The starting design was a nanobody modelled against the glucitol/sorbitol-specific IIA component of a phosphotransferase system from Negativicutes.

Target sequence: MIIVKYRVAFTAIGDFALQLLQTRGSLIIFDKDVPYAYENMVLSHTKGDLKEDVAPGDTVLIAEREYTVARVGADANKNLRTHGHATLLFAESDDSEELRPGEILLTGARFPRIMVGDLLEIF

Starting nanobody: QLQLVESGGGLVQAGGSMRLSCAASGSISRDIMGWHRQAPGKQRELVAAILDTAPSYDDSVKGRFTISRDNTKNTVYLQMNSLKVEDTAVYYCARAEFTPSGILYYWGQGTQVTVSS

Predicted starting complex, target first:
């Protein structure tokens, strides 16, 4: 039986959020009113309830595209529970780059194409 | 620990321009960096932020201020044009860190900007 750990819908896309995905390979997500000046850099989403900690090997679906969790930063699960916050890093393979505490490294072949209303789900 | 040192402040006439610099003691290439300001008797407020090459601005400064960075020099800049008396404040460079408790800021010591009419 697959347990859905987290399921949220994107509600707003910051003006630079998708540009940052293309140039840095990252997305910053939040579930509550993000401070005004950061709104342009982030994706806002509905409030979620993280049922179990995100762990390496988990599946993440973003706008119906599948990714695998390779590594989870030390604060990422706490950030998800408190503010729905994570910095999602996208790579084709697990690399040796040091992971910051709020980051989650995802592996997959292509960046997601996200629109308002699309889902983020973690299994 | 990362240290941030601001420079470039001073006195300027309304309508004038000024450029602030923030030198970091280490790499900031992966960080959200920003400028905040605090006018007398007011709370410190975020003015502009930058991640990689993507800037964000408070509405009060859009079109007048430009944040930029030079990762080879570990430096963040704030170009301030068309300055108004209400821009008078101490300006602080900051690194933002998202934590379970909210956004934690690591501050420089600040540089005074005074805009005279």
């Amino acid at each position: 039986m697959i347990i859905v750990k987290y399921r949220v819908a994107f509600t707003a896309i910051g003006d630079f959020a998708l540009q940052l995905l293309q140039t840095r390979g990252s997305l910053i997500i939040f579930d509550k009113d993000v401070p005004y000046a950061y709104e342009n850099m982030v994706l806002s989403h509905t409030k979620g309830d993280l049922k179990e900690d995100v762990a390496p090997g988990d599946t993440v679906l973003i706008a119906e595209r599948e990714y695998t969790v390779a590594r989870v930063g030390a604060d990422a699960n706490k950030n998800l529970r408190t503010h729905g916050h994570a910095t999602l890093l996208f790579a084709e393979s697990d690399d040796s780059e040091e992971l910051r505490p709020g980051e989650i490294l995802l592996t997959g072949a292509r960046f997601p194409r996200i629109m308002v209303g699309d889902l983020l789900e973690i299994f | 620990q990362l240290q941030l040192v601001e420079s470039g402040g001073g006195l300027v006439q309304a309508g004038g321009s000024m450029r602030l610099s923030c030198a970091a003691s280490g790499s900031i290439s992966r960080d959200i960096m920003g400028w905040h300001r605090q006018a007398p008797g007011k709370q410190r407020e975020l003015v502009a932020a930058i991640l990689d090459t993507a800037p964000s601005y408070d509405d009060s400064v859009k079109g007048r201020f430009t944040i930029s960075r030079d990762n080879t020099k570990n430096t963040v800049y704030l170009q301030m044009n068309s300055l108004k008396v209400e821009d008078t404040a101490v300006y602080y460079c900051a690194r933002a860190e998202f934590t379970p408790s909210g956004i934690l800021y690591y501050w420089g010591q600040g540089t005074q900007v005074t805009v005279s009419s």

Numbering ran sequentially along each chain, without an antibody scheme. The binder's CDR2 lay against target Phe16, Leu20, Arg24 and Met41, while CDR3 reached target Ile28, Phe30, His85 and the helix bearing Lys78. CDR1 formed salt bridges with target Glu97, Arg100 and Glu103, and several binder side chains surrounded target Tyr38. All structures were predicted, and every effect on binding was a computed judgement of the modelled interface, not a measurement.

The first candidate carried Ile103→Val in CDR3, where isoleucine rested against target Pro35 and Tyr38. It was expected to be a stronger binder and became the best design so far. Valine only grazed those residues, while binder Arg30 gained a backbone hydrogen bond to target Arg24. These contacts did not clearly explain the gain.

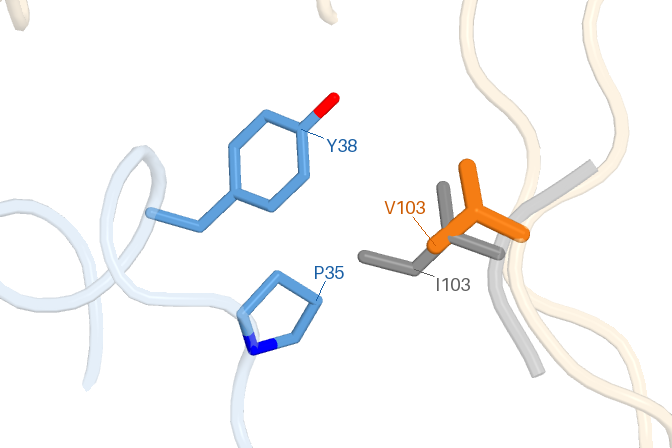
Ile103→Val beside target Pro35 and Tyr38, with the old side chain gray, the new one orange and target residues blue. The close-ups each come from a single predicted structure, whose polar contacts are dashed; the text counts only contacts that most of the models share.

Pro100→Arg replaced a CDR3 proline that touched target Asp75, Lys78 and Asn79. The mutation was expected to reduce affinity and was dropped. The arginine made backbone hydrogen bonds to target Asn79 and His83, but its positive charge lay near target Lys78, a likely source of repulsion.

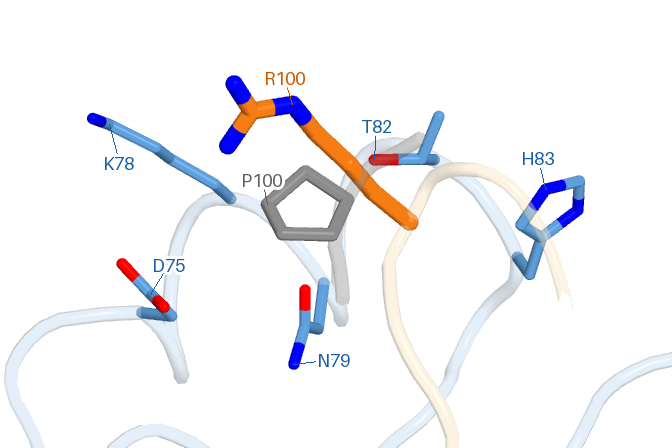
Pro100→Arg with target Asp75, Lys78, Asn79, Thr82 and His83.

In CDR2, Asp52→Trp altered a residue that contacted target Leu20 and Arg24 and hydrogen-bonded to Thr23. A much weaker binder was expected, so aspartate stayed. Tryptophan kept the packing but lost the hydrogen bond, and neighbouring binder Leu51 lost contact with target Arg24, suggesting that the large indole fitted poorly here.

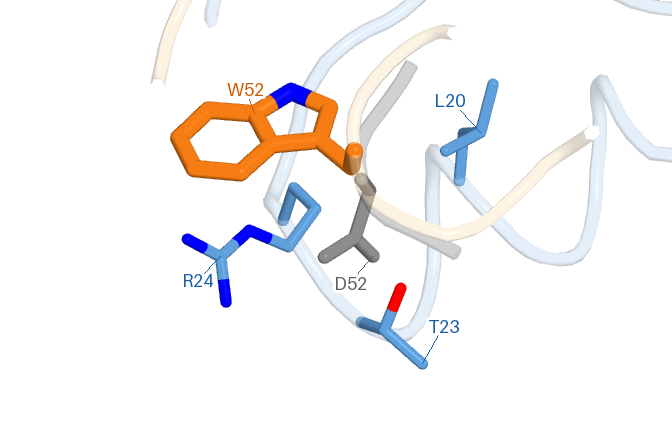
Asp52→Trp with target Leu20, Thr23 and Arg24.

The next candidate combined Ile50→Leu, Pro100→Ala and Leu104→Thr. The isoleucine had brushed target Met41, the proline sat against the target's Lys78 helix, and the leucine had no consistent partner. The set was expected to enhance affinity, and all three were carried forward. Ala100 lay against target Lys78 and Thr82, with backbone hydrogen bonds to Asn79, Thr82 and His83, while the other two positions stayed peripheral. A small, uncharged residue may have suited that site, although its contribution was not isolated.

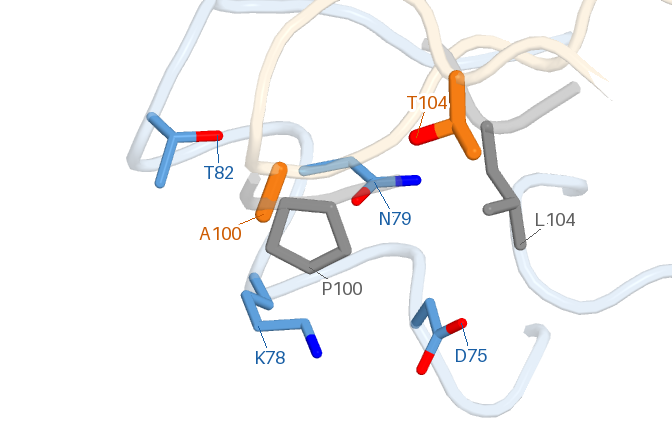
Pro100→Ala and Leu104→Thr with target Asp75, Lys78, Asn79 and Thr82.

Leu51→Trp, Asp52→Tyr and Gly102→His came together. The leucine had contacted target Leu20, Arg24 and Met41, the aspartate bonded to target Thr23, and the glycine scarcely reached target His83 and His85. Expected to be a stronger binder, this candidate became the best design so far. Trp51 spanned target Leu20, Ser26, Leu27, Ile28 and Met41, and Tyr52 lay on target Leu20 and Arg24. His102 met target Phe30, Pro35 and His83 and hydrogen-bonded to the backbone of Asp33. Together, the larger rings probably covered more nonpolar surface.

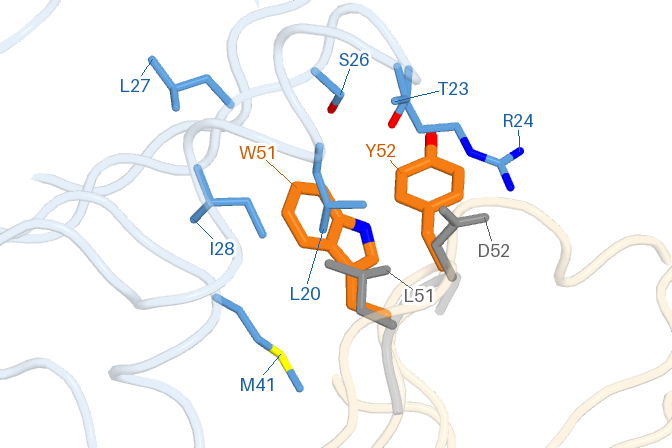
Leu51→Trp and Asp52→Tyr with target Leu20, Arg24, Ile28, Met41 and nearby residues.

Ser27→Thr, Ala54→Lys and Tyr105→Trp changed residues that, respectively, skimmed target Arg100, rested on target Phe16 and hydrogen-bonded to target Tyr38. They were expected to reduce affinity sharply and were discarded. The nanobody could not be placed reliably, leaving no contacts to interpret. A long, charged lysine beside the target's phenyl ring was one possible cause.

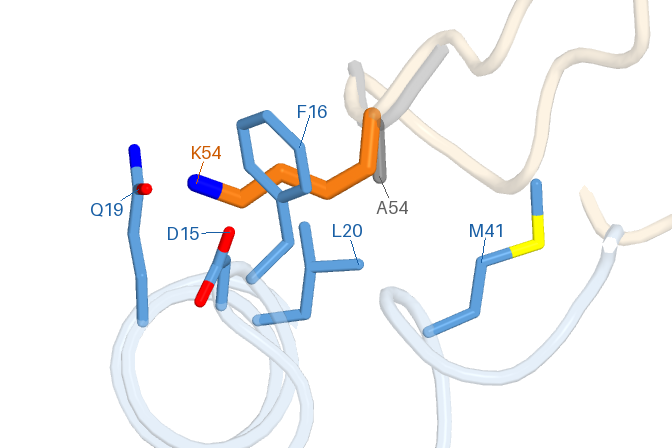
Ala54→Lys, overlaid on the earlier design's pose, with target Phe16, Leu20 and nearby residues.

His102→Leu exchanged the histidine that touched target Phe30, Pro35 and His83 and bonded to the Asp33 backbone. This mutation was expected to enhance affinity and was kept. Leucine contacted all four residues without the hydrogen bond, which suggested that nonpolar fit mattered more at this site.

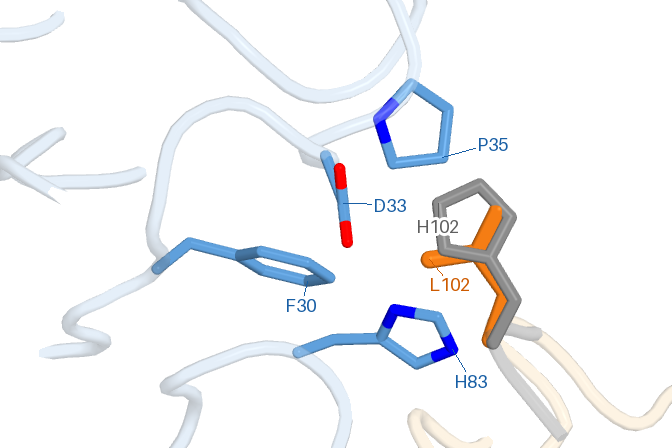
His102→Leu with target Phe30, Asp33, Pro35 and His83.

Ala54→Gly removed the CDR2 methyl group that lay against target Phe16. The candidate was expected to be a far weaker binder and was set aside. No dependable binding mode emerged. Loss of a small hydrophobic contact, added loop flexibility or both could have been responsible.

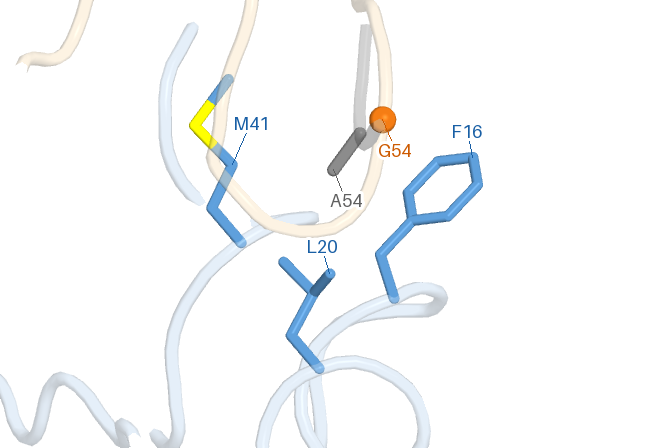
Ala54→Gly, overlaid on the earlier design's pose, with target Phe16, Leu20 and Met41.

In CDR1, Asp31→Glu lengthened the side chain that formed a salt bridge with target Arg100. Expected affinity was essentially unchanged, and aspartate was retained. Glutamate made the same bridge, so charge appeared to matter more than length.

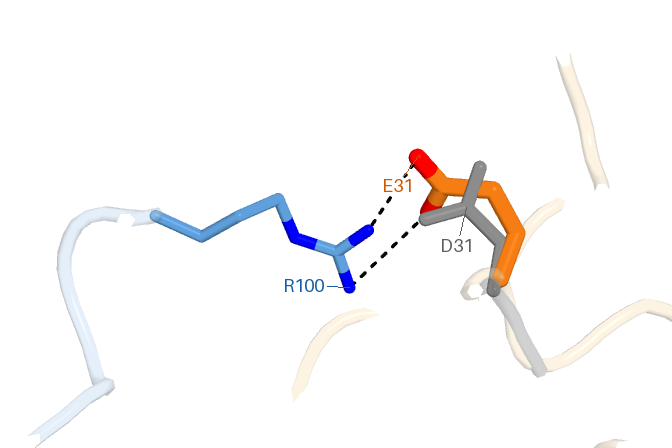
Asp31→Glu with target Arg100.

Leu50→Phe, Trp51→Leu and Ser56→Ala all fell in CDR2. The leucine had grazed target Met41, the tryptophan covered target Leu20, Ser26, Ile28 and Met41, and the serine hydrogen-bonded to the backbone of target Ala37. The combination was expected to reduce affinity greatly and was not adopted. Its position on the target was uncertain. Losing both the indole and the hydroxyl may have loosened the loop's hold, but the three effects could not be separated.

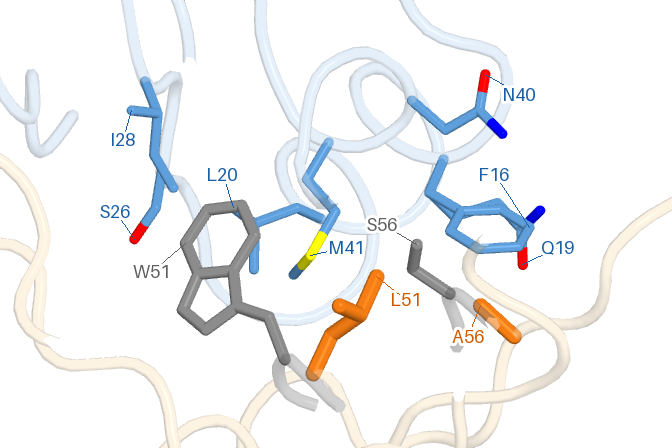
Trp51→Leu and Ser56→Ala with target Leu20, Ile28, Asn40, Met41 and nearby residues.

Another candidate joined Trp51→Phe to the reversions Tyr52→Asp and Leu102→Gly. The two aromatic residues had shared the surface around target Leu20, and the leucine covered target Phe30 and Pro35. A much weaker binder was expected, and the best design so far stood. Phe51 no longer reached target Ser26, Asp52 regained its bond to target Thr23, and Gly102 made almost no contact. Reduced packing across both loops was the likely cost.

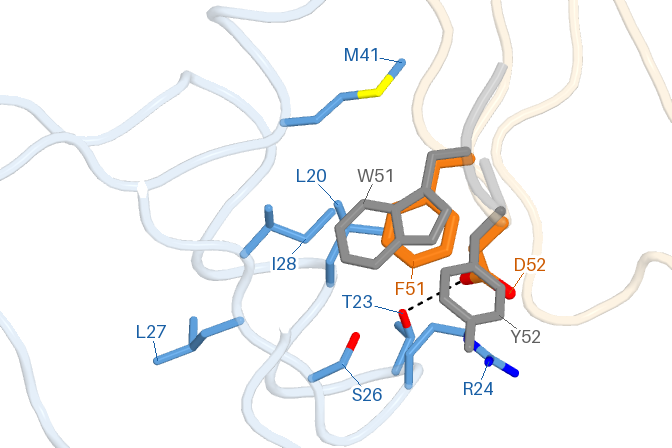
Trp51→Phe and Tyr52→Asp with target Leu20, Thr23, Arg24, Ser26 and nearby residues.

Tyr52→Asp was then made alone, removing the ring that lay on target Leu20 and Arg24. It was expected to reduce affinity markedly, and tyrosine stayed. Aspartate still touched both residues and even formed a salt bridge with target Arg24. Next to binder Trp51, the broad face of tyrosine therefore seemed more valuable than a charge pair.

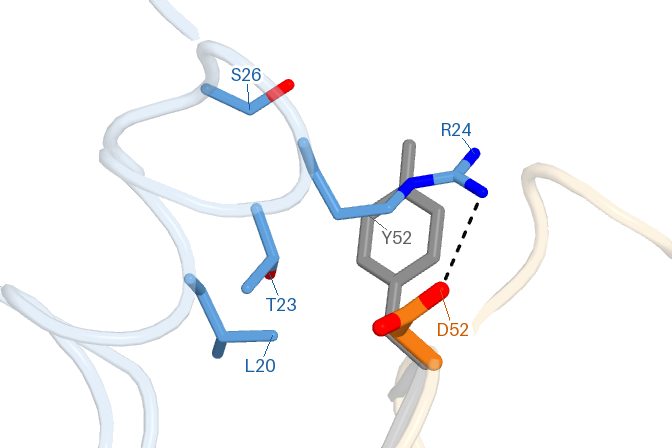
Tyr52→Asp with target Leu20, Thr23, Arg24 and Ser26.

Leu50→Val, Phe98→Arg and Leu102→Pro followed. Binder Leu50 lay at the edge of the interface, Phe98 sat among target Ile28, Phe30, Tyr38 and His85, and Leu102 covered the patch around target Pro35. This candidate was expected to be a far weaker binder and was dropped. Arg98 bonded to target His85 and Thr87 and paired with Glu103, but approached the like-charged target Arg100, while Pro102 only brushed target His83. The polar contacts apparently failed to replace the lost hydrophobic packing.

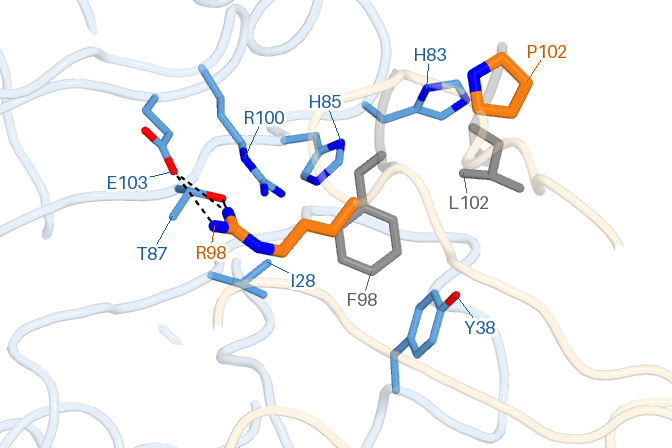
Phe98→Arg and Leu102→Pro with target Ile28, Tyr38, His83, His85, Thr87, Arg100 and Glu103.

Trp51→Leu and Tyr52→Asp, which restored the original pair beside target Leu20, were combined with Thr99→Ser, at a residue with a backbone hydrogen bond to target His85. The mutations were expected to reduce affinity and were not kept. Leu51 did not reach target Ser26 or Ile28, Asp52 bonded to target Thr23, and Ser99 lost the backbone bond. The penalty was milder than for Tyr52→Asp alone, hinting that the preference at position 52 depended on its neighbour.

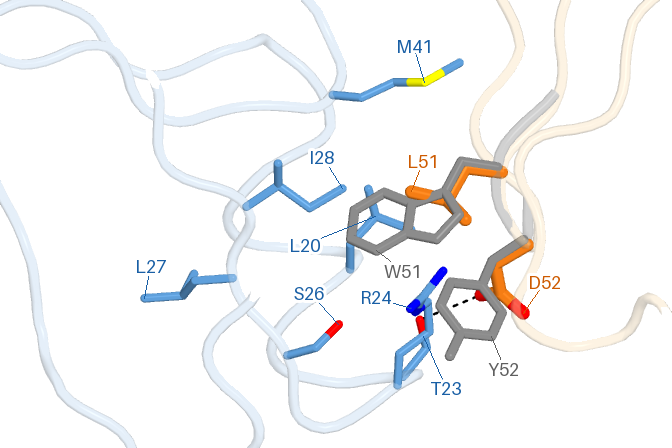
Trp51→Leu and Tyr52→Asp with target Leu20, Thr23, Ser26, Ile28 and nearby residues.

On its own, Leu50→Val shortened a side chain in marginal contact with target Met41. Affinity was expected to stay about the same, and leucine remained. Valine was equally peripheral, which suggested that the earlier loss with this mutation came from its two CDR3 companions.

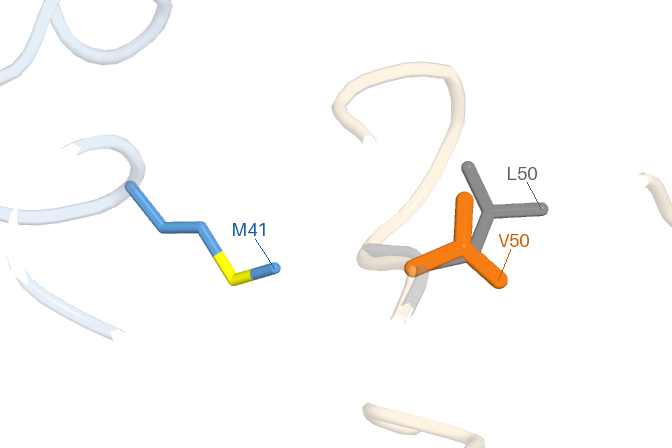
Leu50→Val with target Met41.

Arg30→Ile, Trp51→Phe and Glu97→Tyr were introduced together in the binder. The arginine had paired with target Glu103 near target Arg100, the tryptophan lay between target Leu20 and Ile28, and the glutamate skimmed target Pro101. The result was expected to be a much weaker binder and was discarded. No reliable complex was predicted, so the removal of a salt bridge and the smaller ring at position 51 were only plausible causes.

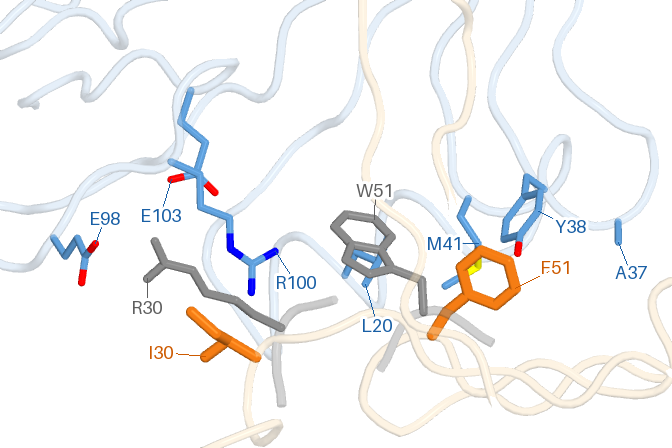
Trp51→Phe and Arg30→Ile with target Leu20, Met41, Arg100, Glu103 and nearby residues.

Arg30→Trp, Ala54→Val and Thr99→Val altered the binder's partners for target Glu103, Phe16 and His85, respectively. They were expected to reduce affinity severely, and none was carried forward. The binding mode was again unresolved. Loss of the charge or crowding by valine at position 54 may have contributed.

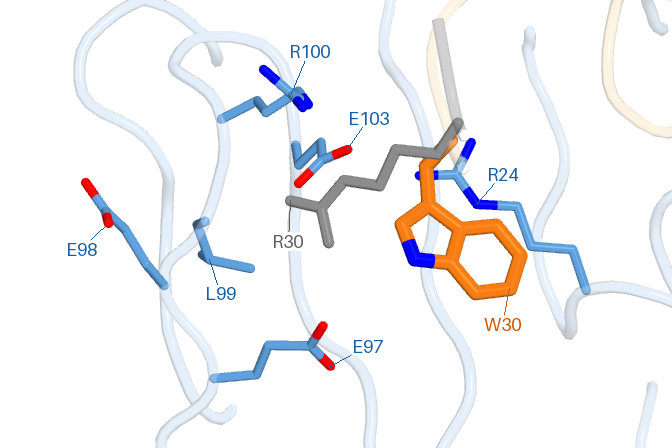
Arg30→Trp with target Arg24, Glu97, Arg100, Glu103 and nearby residues.

Arg30→Asn alone replaced the arginine that bridged to target Glu103 while lying close to target Arg100. A weaker binder was expected, so arginine was retained. Asparagine made only faint contact with target Glu97 and Arg100, implying that the salt bridge had outweighed any repulsion between the arginines.

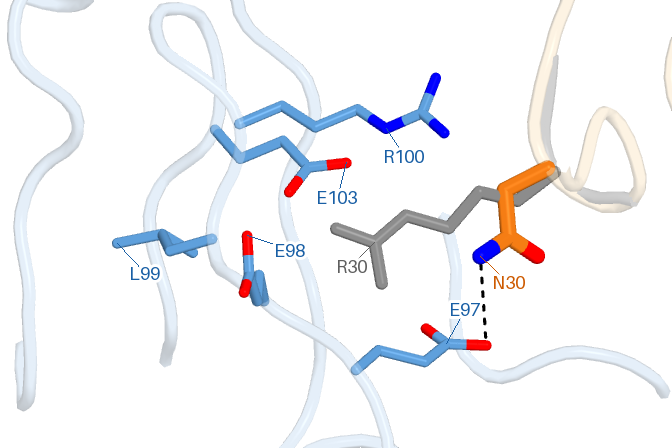
Arg30→Asn with target Glu97, Glu98, Leu99, Arg100 and Glu103.

The best design overall carried Ile50→Leu, Leu51→Trp, Asp52→Tyr, Pro100→Ala, Gly102→Leu, Ile103→Val and Leu104→Thr. Its interface was predicted with confidence, and it was expected to be a far stronger binder than the starting nanobody.

Final sequence: QLQLVESGGGLVQAGGSMRLSCAASGSISRDIMGWHRQAPGKQRELVAALWYTAPSYDDSVKGRFTISRDNTKNTVYLQMNSLKVEDTAVYYCARAEFTASLVTYYWGQGTQVTVSS

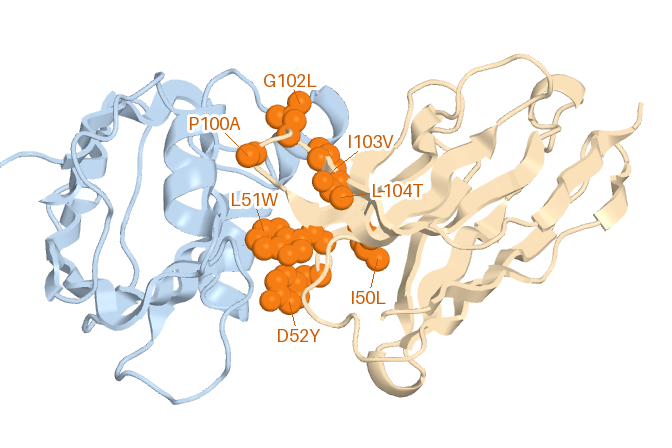
The final complex, with the target pale blue, the binder pale orange and side chains that differ from the start as orange spheres.

The predictions favored a binder that covered the target's nonpolar surfaces with both CDR2 and CDR3. In CDR2, this meant tryptophan at 51 against target Leu20, Ile28 and Met41, tyrosine beside it at 52, and a small alanine at 54 on target Phe16. In CDR3, it meant an aromatic residue at 98 and leucine at 102 around target Phe30, valine at 103, and a small, neutral residue at 100 whose backbone could bond to the target. Charge was favored in CDR1, with arginine at 30 for target Glu103 and either acidic residue at 31 for target Arg100. Binder Ser56 and Tyr105 supplied hydrogen bonds but were never varied alone, and position 50 accepted leucine or valine. The predictions argued against positive charge beside target Lys78, glycine at 54, tryptophan at 52 next to Leu51, aspartate at 52 next to Trp51, and combinations that gave up packing at 51, 98 or 102, even in exchange for new polar contacts.